Look first at a glycine. It sits in a helix of the target, with only a hydrogen where its neighbors carry side chains, so a binder must deal with a bare spot in an otherwise greasy surface. What should be put over it? The target is the flagellar secretion chaperone FliS from Nitrospirota, which in bacteria holds flagellin subunits until they are exported. Every structure here is computed, and every verdict on binding comes from computed interface scores, not from experiment.

The target chain, possibly one domain of the protein: MLTSYTRQYQQTQIMTSSGVQIVVLLYDAAIQSIELARRGIETNNLQDKGRFLGRAISIVGELNSVLDFERGGEIARSLRRLYEYMLTELVAANARHNTRHLDGPLRCLTTLRDGWREVAAQQQTPVAAGR

The starting binder, a nanobody: EVQLVESGGGLVQAGGSLRLSCVASGIDISDDWLAWYRQPPGNERDWVATIVGRVKVYADSVKGRFTVSRDNAKNTLYLQMNSLEPEDTATYYCWDDDNDIWGQGTLVTVSS

The two are predicted to dock like this:
Amino acid sequence: MLTSYTRQYQQTQIMTSSGVQIVVLLYDAAIQSIELARRGIETNNLQDKGRFLGRAISIVGELNSVLDFERGGEIARSLRRLYEYMLTELVAANARHNTRHLDGPLRCLTTLRDGWREVAAQQQTPVAAGR
Amino acid sequence: EVQLVESGGGLVQAGGSLRLSCVASGIDISDDWLAWYRQPPGNERDWVATIVGRVKVYADSVKGRFTVSRDNAKNTLYLQMNSLEPEDTATYYCWDDDNDIWGQGTLVTVSS
């Protein structure tokens, strides 16, 4: 179910091919930021924790703010709910200094990113190899 | 001197509204990770809302009723509280995570 959200959202023709590629890059950056924040929590590096959680929150917040509810309908609302869940967990990870709050956001972001990568691949015409 | 000072608390009837202010002195909070917490009488301090950059995040219990914001020109964090319920009775604190500074709190009492 979650893996089909990105395909369903893009079927509304909200984003260009380059827009989808940018979304993949944002997801990669958010995932990397969360992994760095996890290391910060595990090593008691409060500066890294705050820095990288702040970065992750900014990225997810931006993804949330650009959702098109007019064209996206219920899928856009479902994505908003997922982003809000992630934001709440990232705030909790910082406040409680606890990596358990990172597991859900990582799982969601990874699954959605893989879906966006499939959308991006379908929108690009591969160069024919070995003709 | 570096401090955060909350104001705007008071007694309000259920269904009413209040706006809390948190004025920062001695630091610039315009890029900081800021939050509101509340401590109900006899209970632990609970998270209410966070603002990081343009992103606003709320506890489920206040979502849709409370709005966090900041005015960088006034170096002030706000909490607009609408549709207040008796369960919202608490001392409200602002917190600056970047500097690890708490305000002294402002009491909100919501009567039924």
């Amino acid at each position: 179910m979650l893996t089909s959200y990105t395909r369903q959202y893009q079927q509304t023709q909200i984003m260009t091919s380059s827009g989808v590629q940018i979304v993949v890059l944002l997801y990669d950056a958010a995932i990397q930021s969360i992994e760095l924040a996890r290391r910060g929590i595990e090593t008691n590096n409060l500066q890294d924790k705050g820095r990288f959680l702040g970065r992750a929150i900014s990225i997810v917040g931006e993804l949330n703010s650009v959702l098109d509810f007019e064209r996206g309908g219920e899928i856009a609302r479902s994505l908003r709910r997922l982003y809000e869940y992630m934001l709440t967990e990232l705030v909790a990870a910082n406040a409680r200094h606890n990596t358990r709050h990172l597991d859900g956001p990582l799982r969601c972001l990874t699954t959605l990113r893989d879906g966006w990568r499939e959308v991006a691949a379908q929108q690009q015409t591969p160069v024919a190899a070995g003709r | 001197e570096v401090q955060l000072v909350e104001s705007g608390g008071g007694l309000v009837q259920a269904g009413g509204s209040l706006r809390l202010s948190c004025v920062a002195s001695g630091i610039d909070i315009s890029d900081d990770w800021l939050a509101w917490y509340r401590q109900p009488p006899g209970n632990e301090r609970d998270w209410v809302a966070t603002i990081v950059g343009r992103v606003k995040v709320y506890a489920d219990s206040v979502k849709g009723r409370f709005t966090v914001s900041r005015d960088n020109a006034k170096n002030t964090l706000y909490l607009q509280m609408n549709s207040l319920e008796p369960e919202d009775t608490a001392t409200y604190y602002c917190w600056d995570d970047d500097n690890d500074i708490w305000g002294q709190g402002t009491l909100v009492t919501v009567s039924s």

Both chains are numbered sequentially, so the nanobody positions follow no antibody numbering scheme.

The glycine is Gly54. Near it on the target lie Leu53, Ile57 and Asn94, and the binder's Trp33, in the first binding loop (CDR1), covers all four. Trp47, from the framework, and Thr50, in the second loop (CDR2), rest on the target's Val91. Val55 and Val57, also in CDR2, reach Leu87; Val55 adds Ile57 and Gly61, and Val57 adds Val91. Binder Arg54 forms a salt bridge with target Glu62. This is the first running best.

## Trial 1: Tryptophan 33 to isoleucine

Take the binder's broadest contact, the ring of Trp33 over Leu53, Gly54, Ile57 and Asn94, and make the replacement tryptophan 33 to isoleucine. Claim: the variant and the running best bind the target about equally. True or false?

False; the variant is predicted to bind far worse, and Trp33 stays. The model no longer finds a trustworthy placement for the binder. Isoleucine keeps the greasiness but loses the broad aromatic ring, so greasiness alone is probably not enough here.

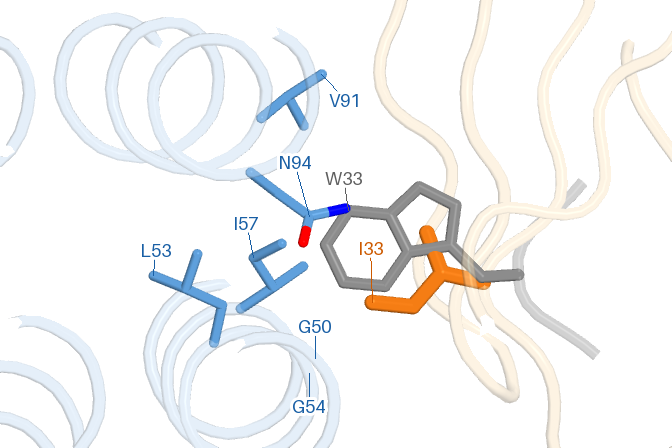
Close-up of tryptophan 33 to isoleucine, old side chain gray, new one orange, with target residues Gly50, Leu53, Gly54, Ile57, Val91 and Asn94 in blue. Only one of the repeated predictions is pictured each time, with dashes for its possible hydrogen bonds; only those that persist from model to model count as bonds in the text.

## Trial 2: Tyrosine 58 to histidine, aspartate 97 to glutamine

Now two replacements together: tyrosine 58 to histidine at the end of CDR2, and aspartate 97 to glutamine in the third loop, CDR3. Tyr58 only grazes the target's Thr88, and Asp97 only grazes Asn94. Does the pair strengthen or weaken the complex?

It weakens it, by a large margin in the prediction, and the running best is unchanged. Neither new residue has a contact that can be relied on, because the binder's position itself is uncertain. Such light contacts don't explain so large a loss, and the pair can't say which replacement matters.

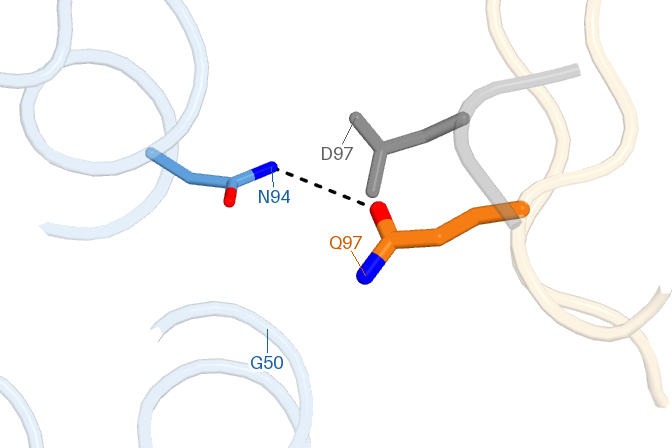
Close-up of aspartate 97 to glutamine, with target residues Gly50 and Asn94.

## Trial 3: Tryptophan 33 to leucine

Return to Trp33, still lying over Leu53, Gly54, Ile57 and Asn94, and try tryptophan 33 to leucine. How does binding shift, if at all?

It shifts sharply downward, according to the prediction, so Trp33 remains. Again the modelled complex has no dependable arrangement. Leucine is greasy but branches differently from isoleucine, so the shape of the branch is probably not the issue; both lack the wide ring.

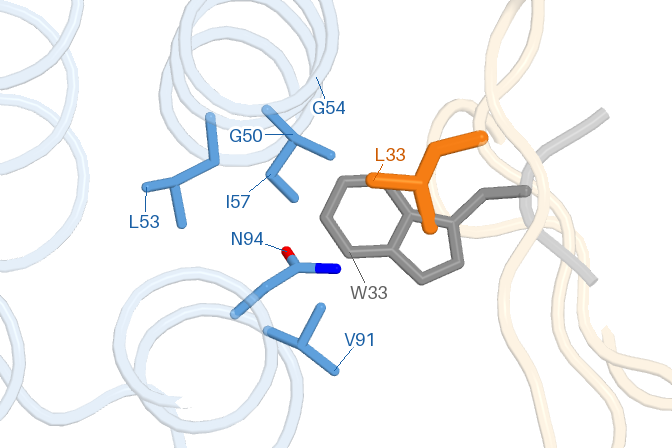
Close-up of tryptophan 33 to leucine, with target residues Gly50, Leu53, Gly54, Ile57, Val91 and Asn94.

## Trial 4: Valine 55 to tyrosine, aspartate 97 to histidine

Val55 is a small greasy residue resting on the target's Ile57, Gly61 and Leu87, while Asp97 brushes Asn94. Replace valine 55 with tyrosine and aspartate 97 with histidine. Claim: this variant and the running best bind about equally. True or false?

False; the variant is predicted to be far worse, and neither replacement is kept. The model can't place the binder with any assurance. Tyrosine is much bulkier than valine and may not fit, but with histidine arriving alongside it, the blame can't be assigned yet.

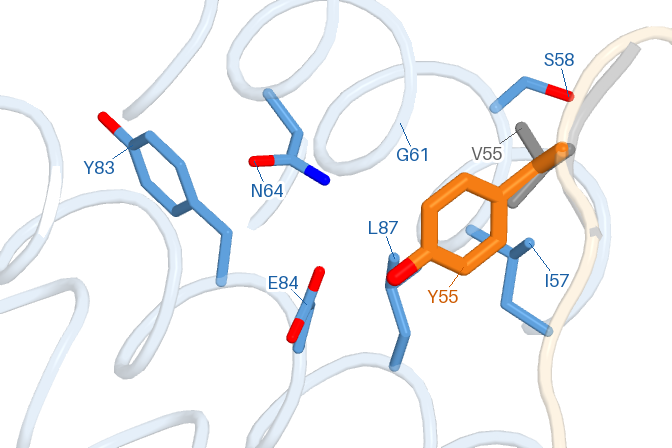
Close-up of valine 55 to tyrosine, the variant laid onto the earlier design's pose, with target residues Ile57, Ser58, Gly61, Asn64, Tyr83, Glu84 and Leu87.

## Trial 5: Tyrosine 58 to aspartate

Consider Tyr58 alone, with its faint touch on Thr88, and make it tyrosine 58 to aspartate. Does this strengthen or weaken the complex with the target?

It weakens it greatly, by prediction, and Tyr58 stays. No reliable arrangement of the two proteins survives. The replacement swaps a large aromatic side chain for a small charged one, yet the slight contact with Thr88 doesn't account for a fall of this size.

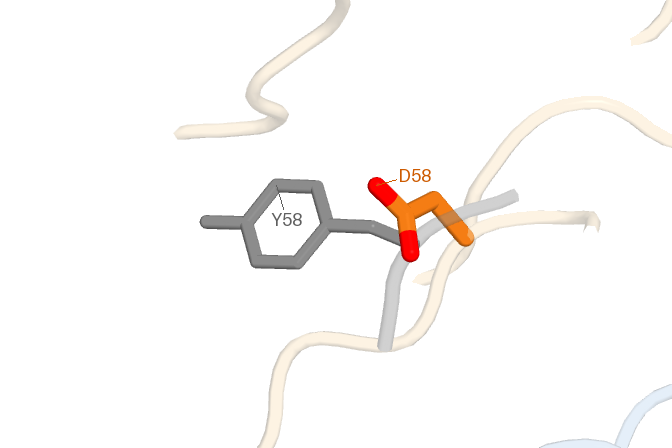
Close-up of tyrosine 58 to aspartate, where no target residue is close enough to be drawn.

## Trial 6: Aspartate 97 to asparagine

Asp97 has so far been changed only in company. Now it changes alone, aspartate 97 to asparagine: nearly the same size, but without the negative charge. The old residue just grazes Asn94. Which way does binding shift, if it does?

It shifts upward; the variant is predicted to bind better and becomes the running best. Asn97 now hydrogen-bonds to the target's Asn94, and elsewhere the binder's Val52 settles against Ile57. A short, neutral amide probably suits the polar Asn94 better than a charged acid does.

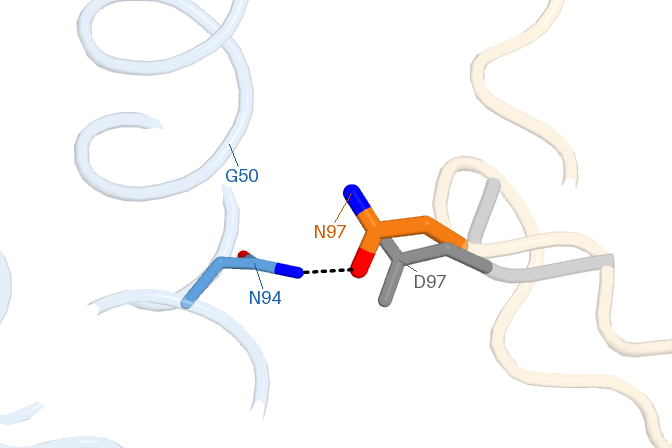
Close-up of aspartate 97 to asparagine, with target residues Gly50 and Asn94.

## Trial 7: Valine 55 to tyrosine

With Asn97 in place, valine 55 to tyrosine can be tried by itself. Val55 still rests on Ile57, Gly61 and Leu87. Claim: variant and running best bind equally well. True or false?

False; the variant is again predicted to bind far worse, so Val55 is kept. The binder loses its well-defined position. This time tyrosine has no partner to share the blame, and its bulk is the likely problem.

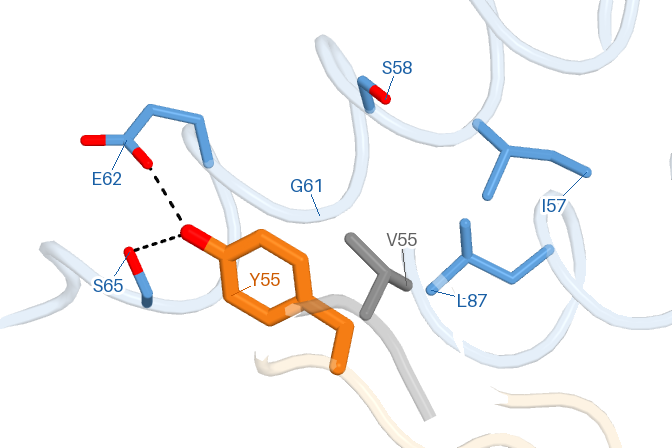
Close-up of valine 55 to tyrosine, with target residues Ile57, Ser58, Gly61, Glu62, Ser65 and Leu87.

## Trial 8: Tryptophan 33 to asparagine, tryptophan 95 to arginine

Two tryptophans change at once: tryptophan 33 to asparagine in CDR1 and tryptophan 95 to arginine in CDR3. In the running best, Trp33 covers Gly50, Leu53, Gly54, Ile57 and Asn94, while Trp95 merely brushes Asn94. Does the pair strengthen or weaken the complex?

It strengthens it, and the predicted gain is large; both replacements are carried forward. The side chain of Asn33 hydrogen-bonds to the backbone of Gly50 and rests on Gly54, and Arg95 lightly touches Leu46. Trp47 adds Ala95, and Asp98 reaches Arg51, through a backbone hydrogen bond and by packing. In exchange, Val55 gives up Gly61 and Val57 gives up Leu87. A small polar residue probably suits the exposed backbone at the glycines, but the two replacements share the credit.

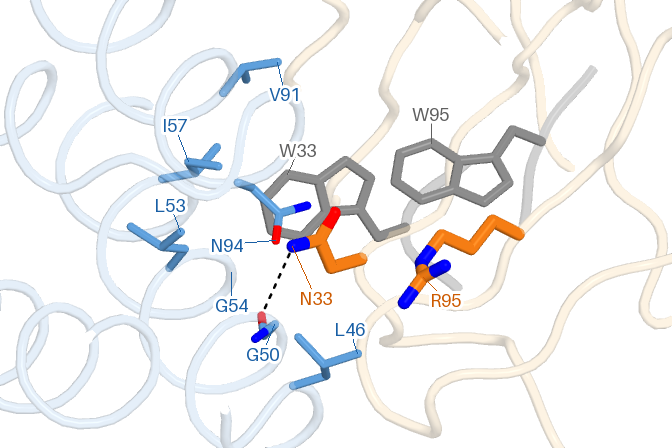
Close-up of tryptophan 33 to asparagine and tryptophan 95 to arginine, with target residues Leu46, Gly50, Leu53, Gly54, Ile57, Val91 and Asn94.

## Trial 9: Lysine 56 to threonine

Between Val55 and Val57 sits Lys56, which has no lasting contact with the target. Make it lysine 56 to threonine. What happens to binding, if anything?

It doesn't shift noticeably; the two are predicted to bind about equally, and the running best keeps Lys56. Thr56 has no lasting contact either. A side chain that doesn't meet the target probably has little to lose, even when its charge goes.

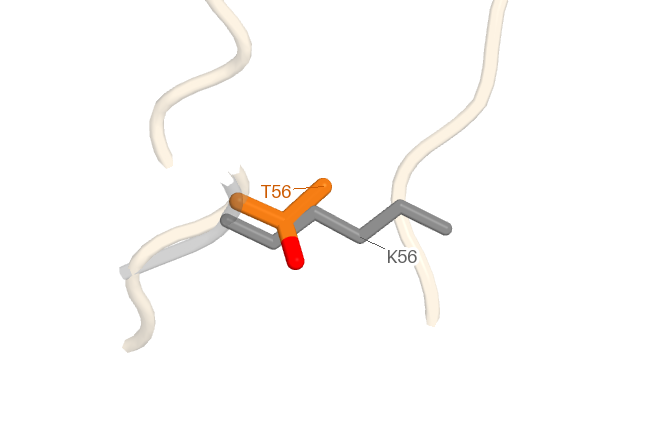
Close-up of lysine 56 to threonine, where no target residue is close enough to be drawn.

## Trial 10: Valine 57 to isoleucine

Val57 rests on the target's Val91. Valine 57 to isoleucine adds a single carbon and keeps the greasy character. Claim: so small a change leaves binding about equal. True or false?

False; the variant is predicted to bind far worse, and Val57 stays. Yet Ile57 of the binder keeps Val91 and even gains Leu87. The contacts don't explain this result, which is a useful warning: more contact is not always a better prediction.

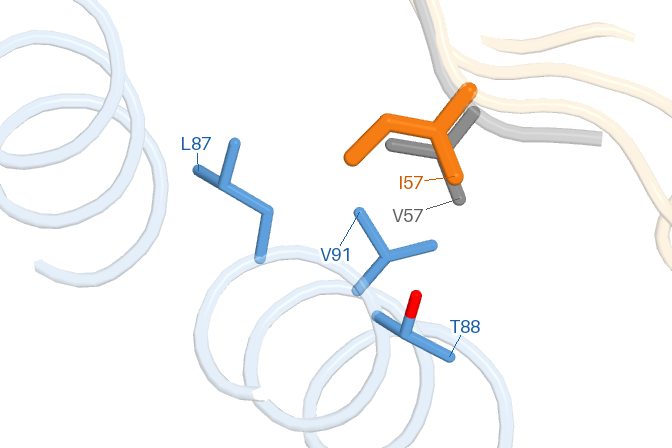
Close-up of valine 57 to isoleucine, with target residues Leu87, Thr88 and Val91.

## Trial 11: Asparagine 33 to serine

Asn33 bonds to the backbone of Gly50 and rests on Gly54. Would another small polar residue serve? Does asparagine 33 to serine strengthen or weaken the complex?

It weakens it, with a large predicted loss, and Asn33 remains. The model gives no firm placement. Serine is polar but shorter and has no amide, so it probably can't replace what asparagine does here.

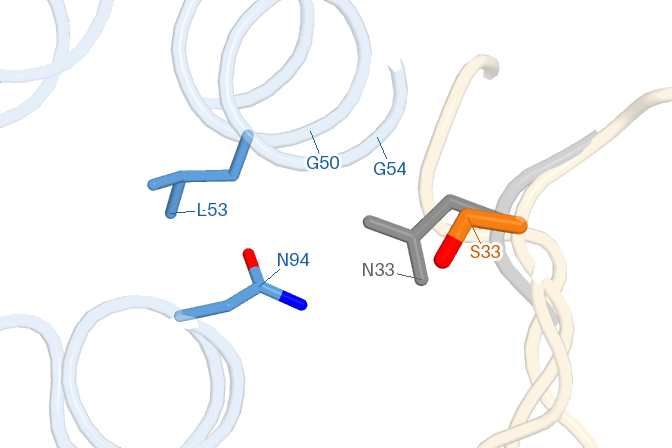
Close-up of asparagine 33 to serine, the variant laid onto the earlier design's pose, with target residues Gly50, Leu53, Gly54 and Asn94.

## Trial 12: Valine 55 to isoleucine, aspartate 100 to serine

Val55 now rests on Ile57 and Leu87, and Asp100, in CDR3, lies against Leu46. Replace valine 55 with isoleucine and aspartate 100 with serine. How does binding move, if at all?

It moves far downward in the prediction, and both old residues stay. Where the binder sits is no longer clear. Isoleucine is slightly larger than valine, and serine lacks aspartate's charge; either could be at fault, and nothing here separates them.

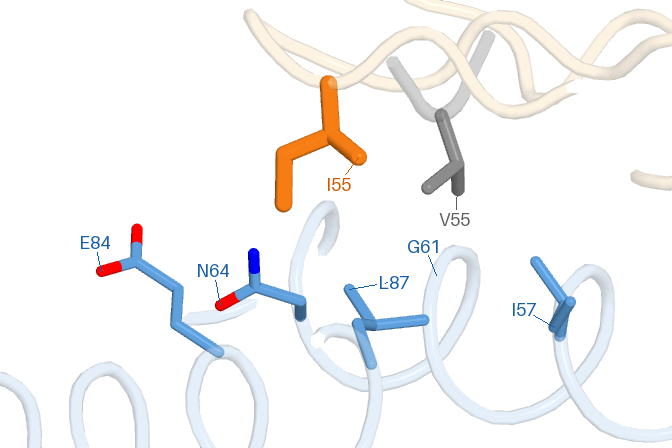
Close-up of valine 55 to isoleucine, with target residues Ile57, Gly61, Asn64, Glu84 and Leu87.

## Trial 13: Valine 55 to methionine, asparagine 99 to alanine

Val55 holds its place on Ile57 and Leu87. Asn99, in CDR3, makes a backbone hydrogen bond to Gln47 and another hydrogen bond to Arg51. Try valine 55 to methionine with asparagine 99 to alanine. Claim: the variant matches the running best. True or false?

False; it is predicted to be far worse, and neither replacement is kept. The modelled interface loses its definition. Alanine has no polar side chain to offer Arg51, which may contribute, but methionine came along too, so the cause stays open.

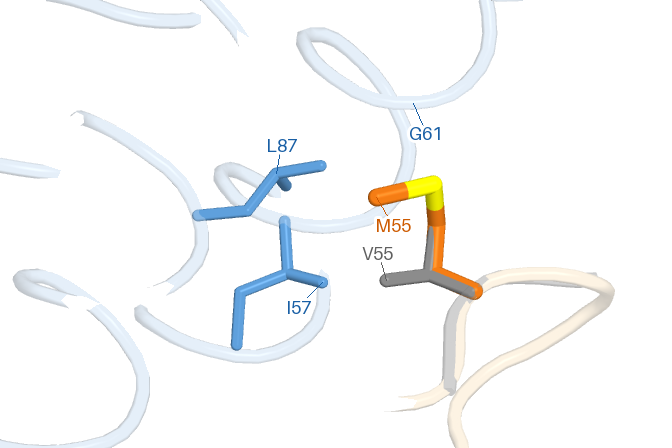
Close-up of valine 55 to methionine, the variant laid onto the earlier design's pose, with target residues Ile57, Gly61 and Leu87.

## Trial 14: Aspartate 98 to leucine

Asp98 packs against Arg51 and makes a backbone hydrogen bond to it. Does aspartate 98 to leucine strengthen or weaken the complex?

It weakens it severely, by prediction, and Asp98 stays. The binder takes up a different pose, in which Leu98 only skims Ser58. Leucine removes a negative charge from beside the positive Arg51, a likely reason the original arrangement is lost.

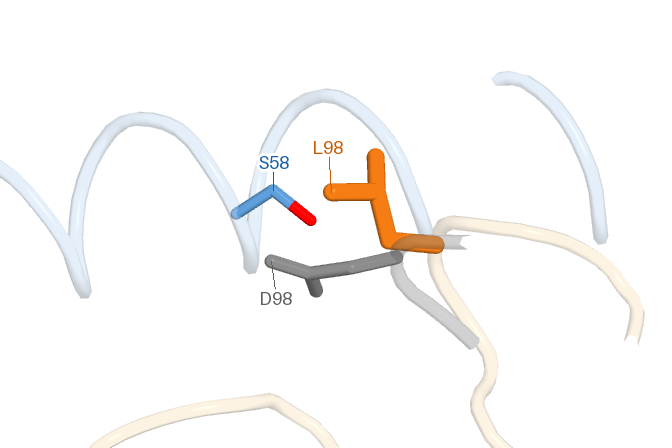
Close-up of aspartate 98 to leucine, the old binder laid onto the new pose, with target residue Ser58.

## Trial 15: Asparagine 97 to leucine

Asn97 hydrogen-bonds to Asn94. Asparagine 97 to leucine keeps a similar size but drops the polarity. Which way does binding go?

It goes sharply down in the prediction, and Asn97 is retained. No dependable pose emerges. Leucine can't hydrogen-bond through its side chain, so Asn94 is probably left without a polar partner.

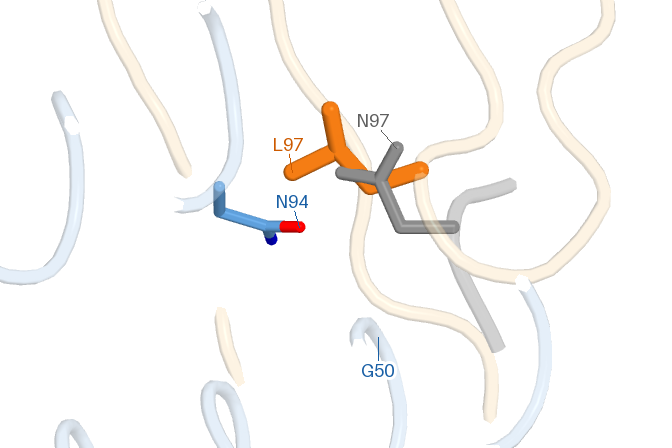
Close-up of asparagine 97 to leucine, with target residues Gly50 and Asn94.

## Trial 16: Arginine 54 to methionine

At the start Arg54 paired with Glu62; in the running best it just skims Ser65. Claim: with arginine 54 to methionine, the variant and the running best bind about equally. True or false?

True; the prediction puts them about level, and the running best keeps Arg54. Met54 skims Ser65 just as arginine did. With so light a contact, the charge probably matters little in this pose.

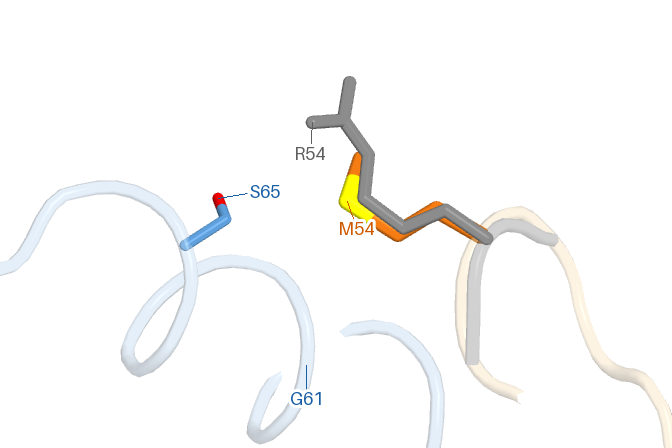
Close-up of arginine 54 to methionine, with target residues Gly61 and Ser65.

## Trial 17: Valine 55 to histidine, asparagine 97 to methionine

Here valine 55 becomes histidine and asparagine 97 becomes methionine. The old pair rests on Ile57 and Leu87 and hydrogen-bonds to Asn94, respectively. Is the complex stronger or weaker for it?

Weaker, and by a wide predicted margin; the running best stands. The model can't settle the binder on the target. Histidine puts a polar ring among greasy residues, and methionine gives up the amide facing Asn94. Either may hurt, and their shares are unknown.

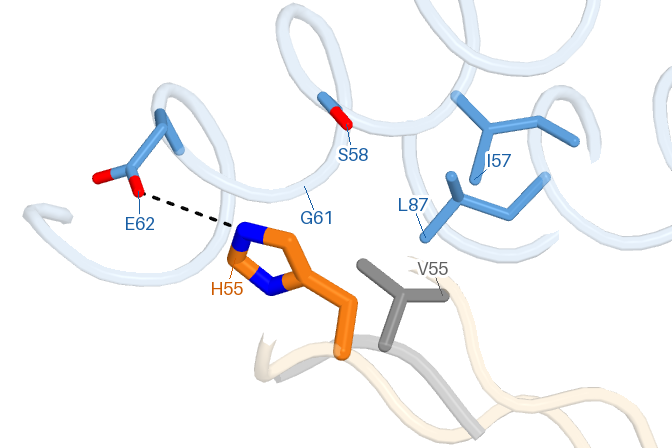
Close-up of valine 55 to histidine, with target residues Ile57, Ser58, Gly61, Glu62 and Leu87.

## Trial 18: Arginine 54 to valine, valine 55 to asparagine

Two neighbors change: arginine 54 to valine, and valine 55 to asparagine. Arg54 skims Ser65, while Val55 rests on Ile57 and Leu87. How does binding shift, if it does?

It shifts far downward, as predicted, and neither replacement is carried forward. The binder's placement is again unreliable. Asparagine is a polar residue facing two greasy ones, a plausible cause, though valine 54 was never tested alone.

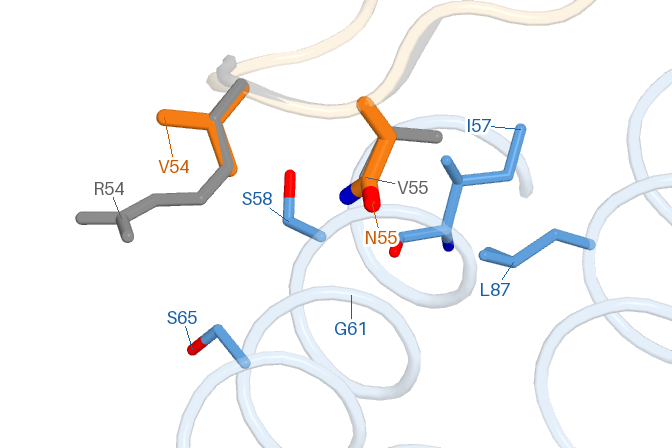
Close-up of arginine 54 to valine and valine 55 to asparagine, the variant laid onto the earlier design's pose, with target residues Ile57, Ser58, Gly61, Ser65 and Leu87.

## What this target wants from a binder

The overall best is the design from trial 8, with Asn33, Arg95 and Asn97, predicted to bind far better than the start: EVQLVESGGGLVQAGGSLRLSCVASGIDISDDNLAWYRQPPGNERDWVATIVGRVKVYADSVKGRFTVSRDNAKNTLYLQMNSLEPEDTATYYCRDNDNDIWGQGTLVTVSS

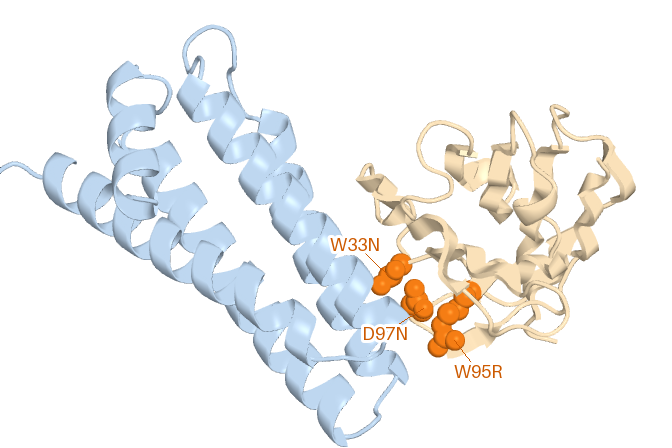
The whole final complex, target pale blue and binder pale orange, with the side chains that differ from the start as orange spheres.

What do the predictions favor? Over the glycines, at binder position 33, they favor asparagine, which reaches the backbone of Gly50 and rests on Gly54. Serine fails in its place, and isoleucine and leucine failed in place of the original tryptophan. How much of the large gain belongs to Asn33 and how much to Arg95 remains unknown.

Facing Asn94, position 97 favors a short, neutral amide. Asparagine beats aspartate and leucine in single replacements; glutamine, histidine and methionine failed only in pairs, so they are less clearly excluded. Beside Arg51, keep Asp98, since leucine there costs the pose. Asn99 and Asp100 also touch the target, at Gln47 and Arg51 and at Leu46, but they were tested only alongside changes at Val55.

On the greasy side, formed by Ile57, Leu87 and Val91, the predictions favor valine at 55 and 57. Tyrosine at 55 fails alone, and isoleucine, methionine, histidine and asparagine fail there in company. Even isoleucine at 57 is costly, for reasons the contacts don't show. Trp47, Thr50 and Val52 complete this surface but were never varied.

Tyr58 is best left alone: aspartate there is costly despite the faint contact. There is freedom at Lys56, where threonine is tolerated, and at Arg54, where methionine is. In short, the predictions favor compact greasy residues on the greasy side and small amides near Gly50 and Asn94, and they advise against bulk at 55 and against greasy replacements at 97 and 98.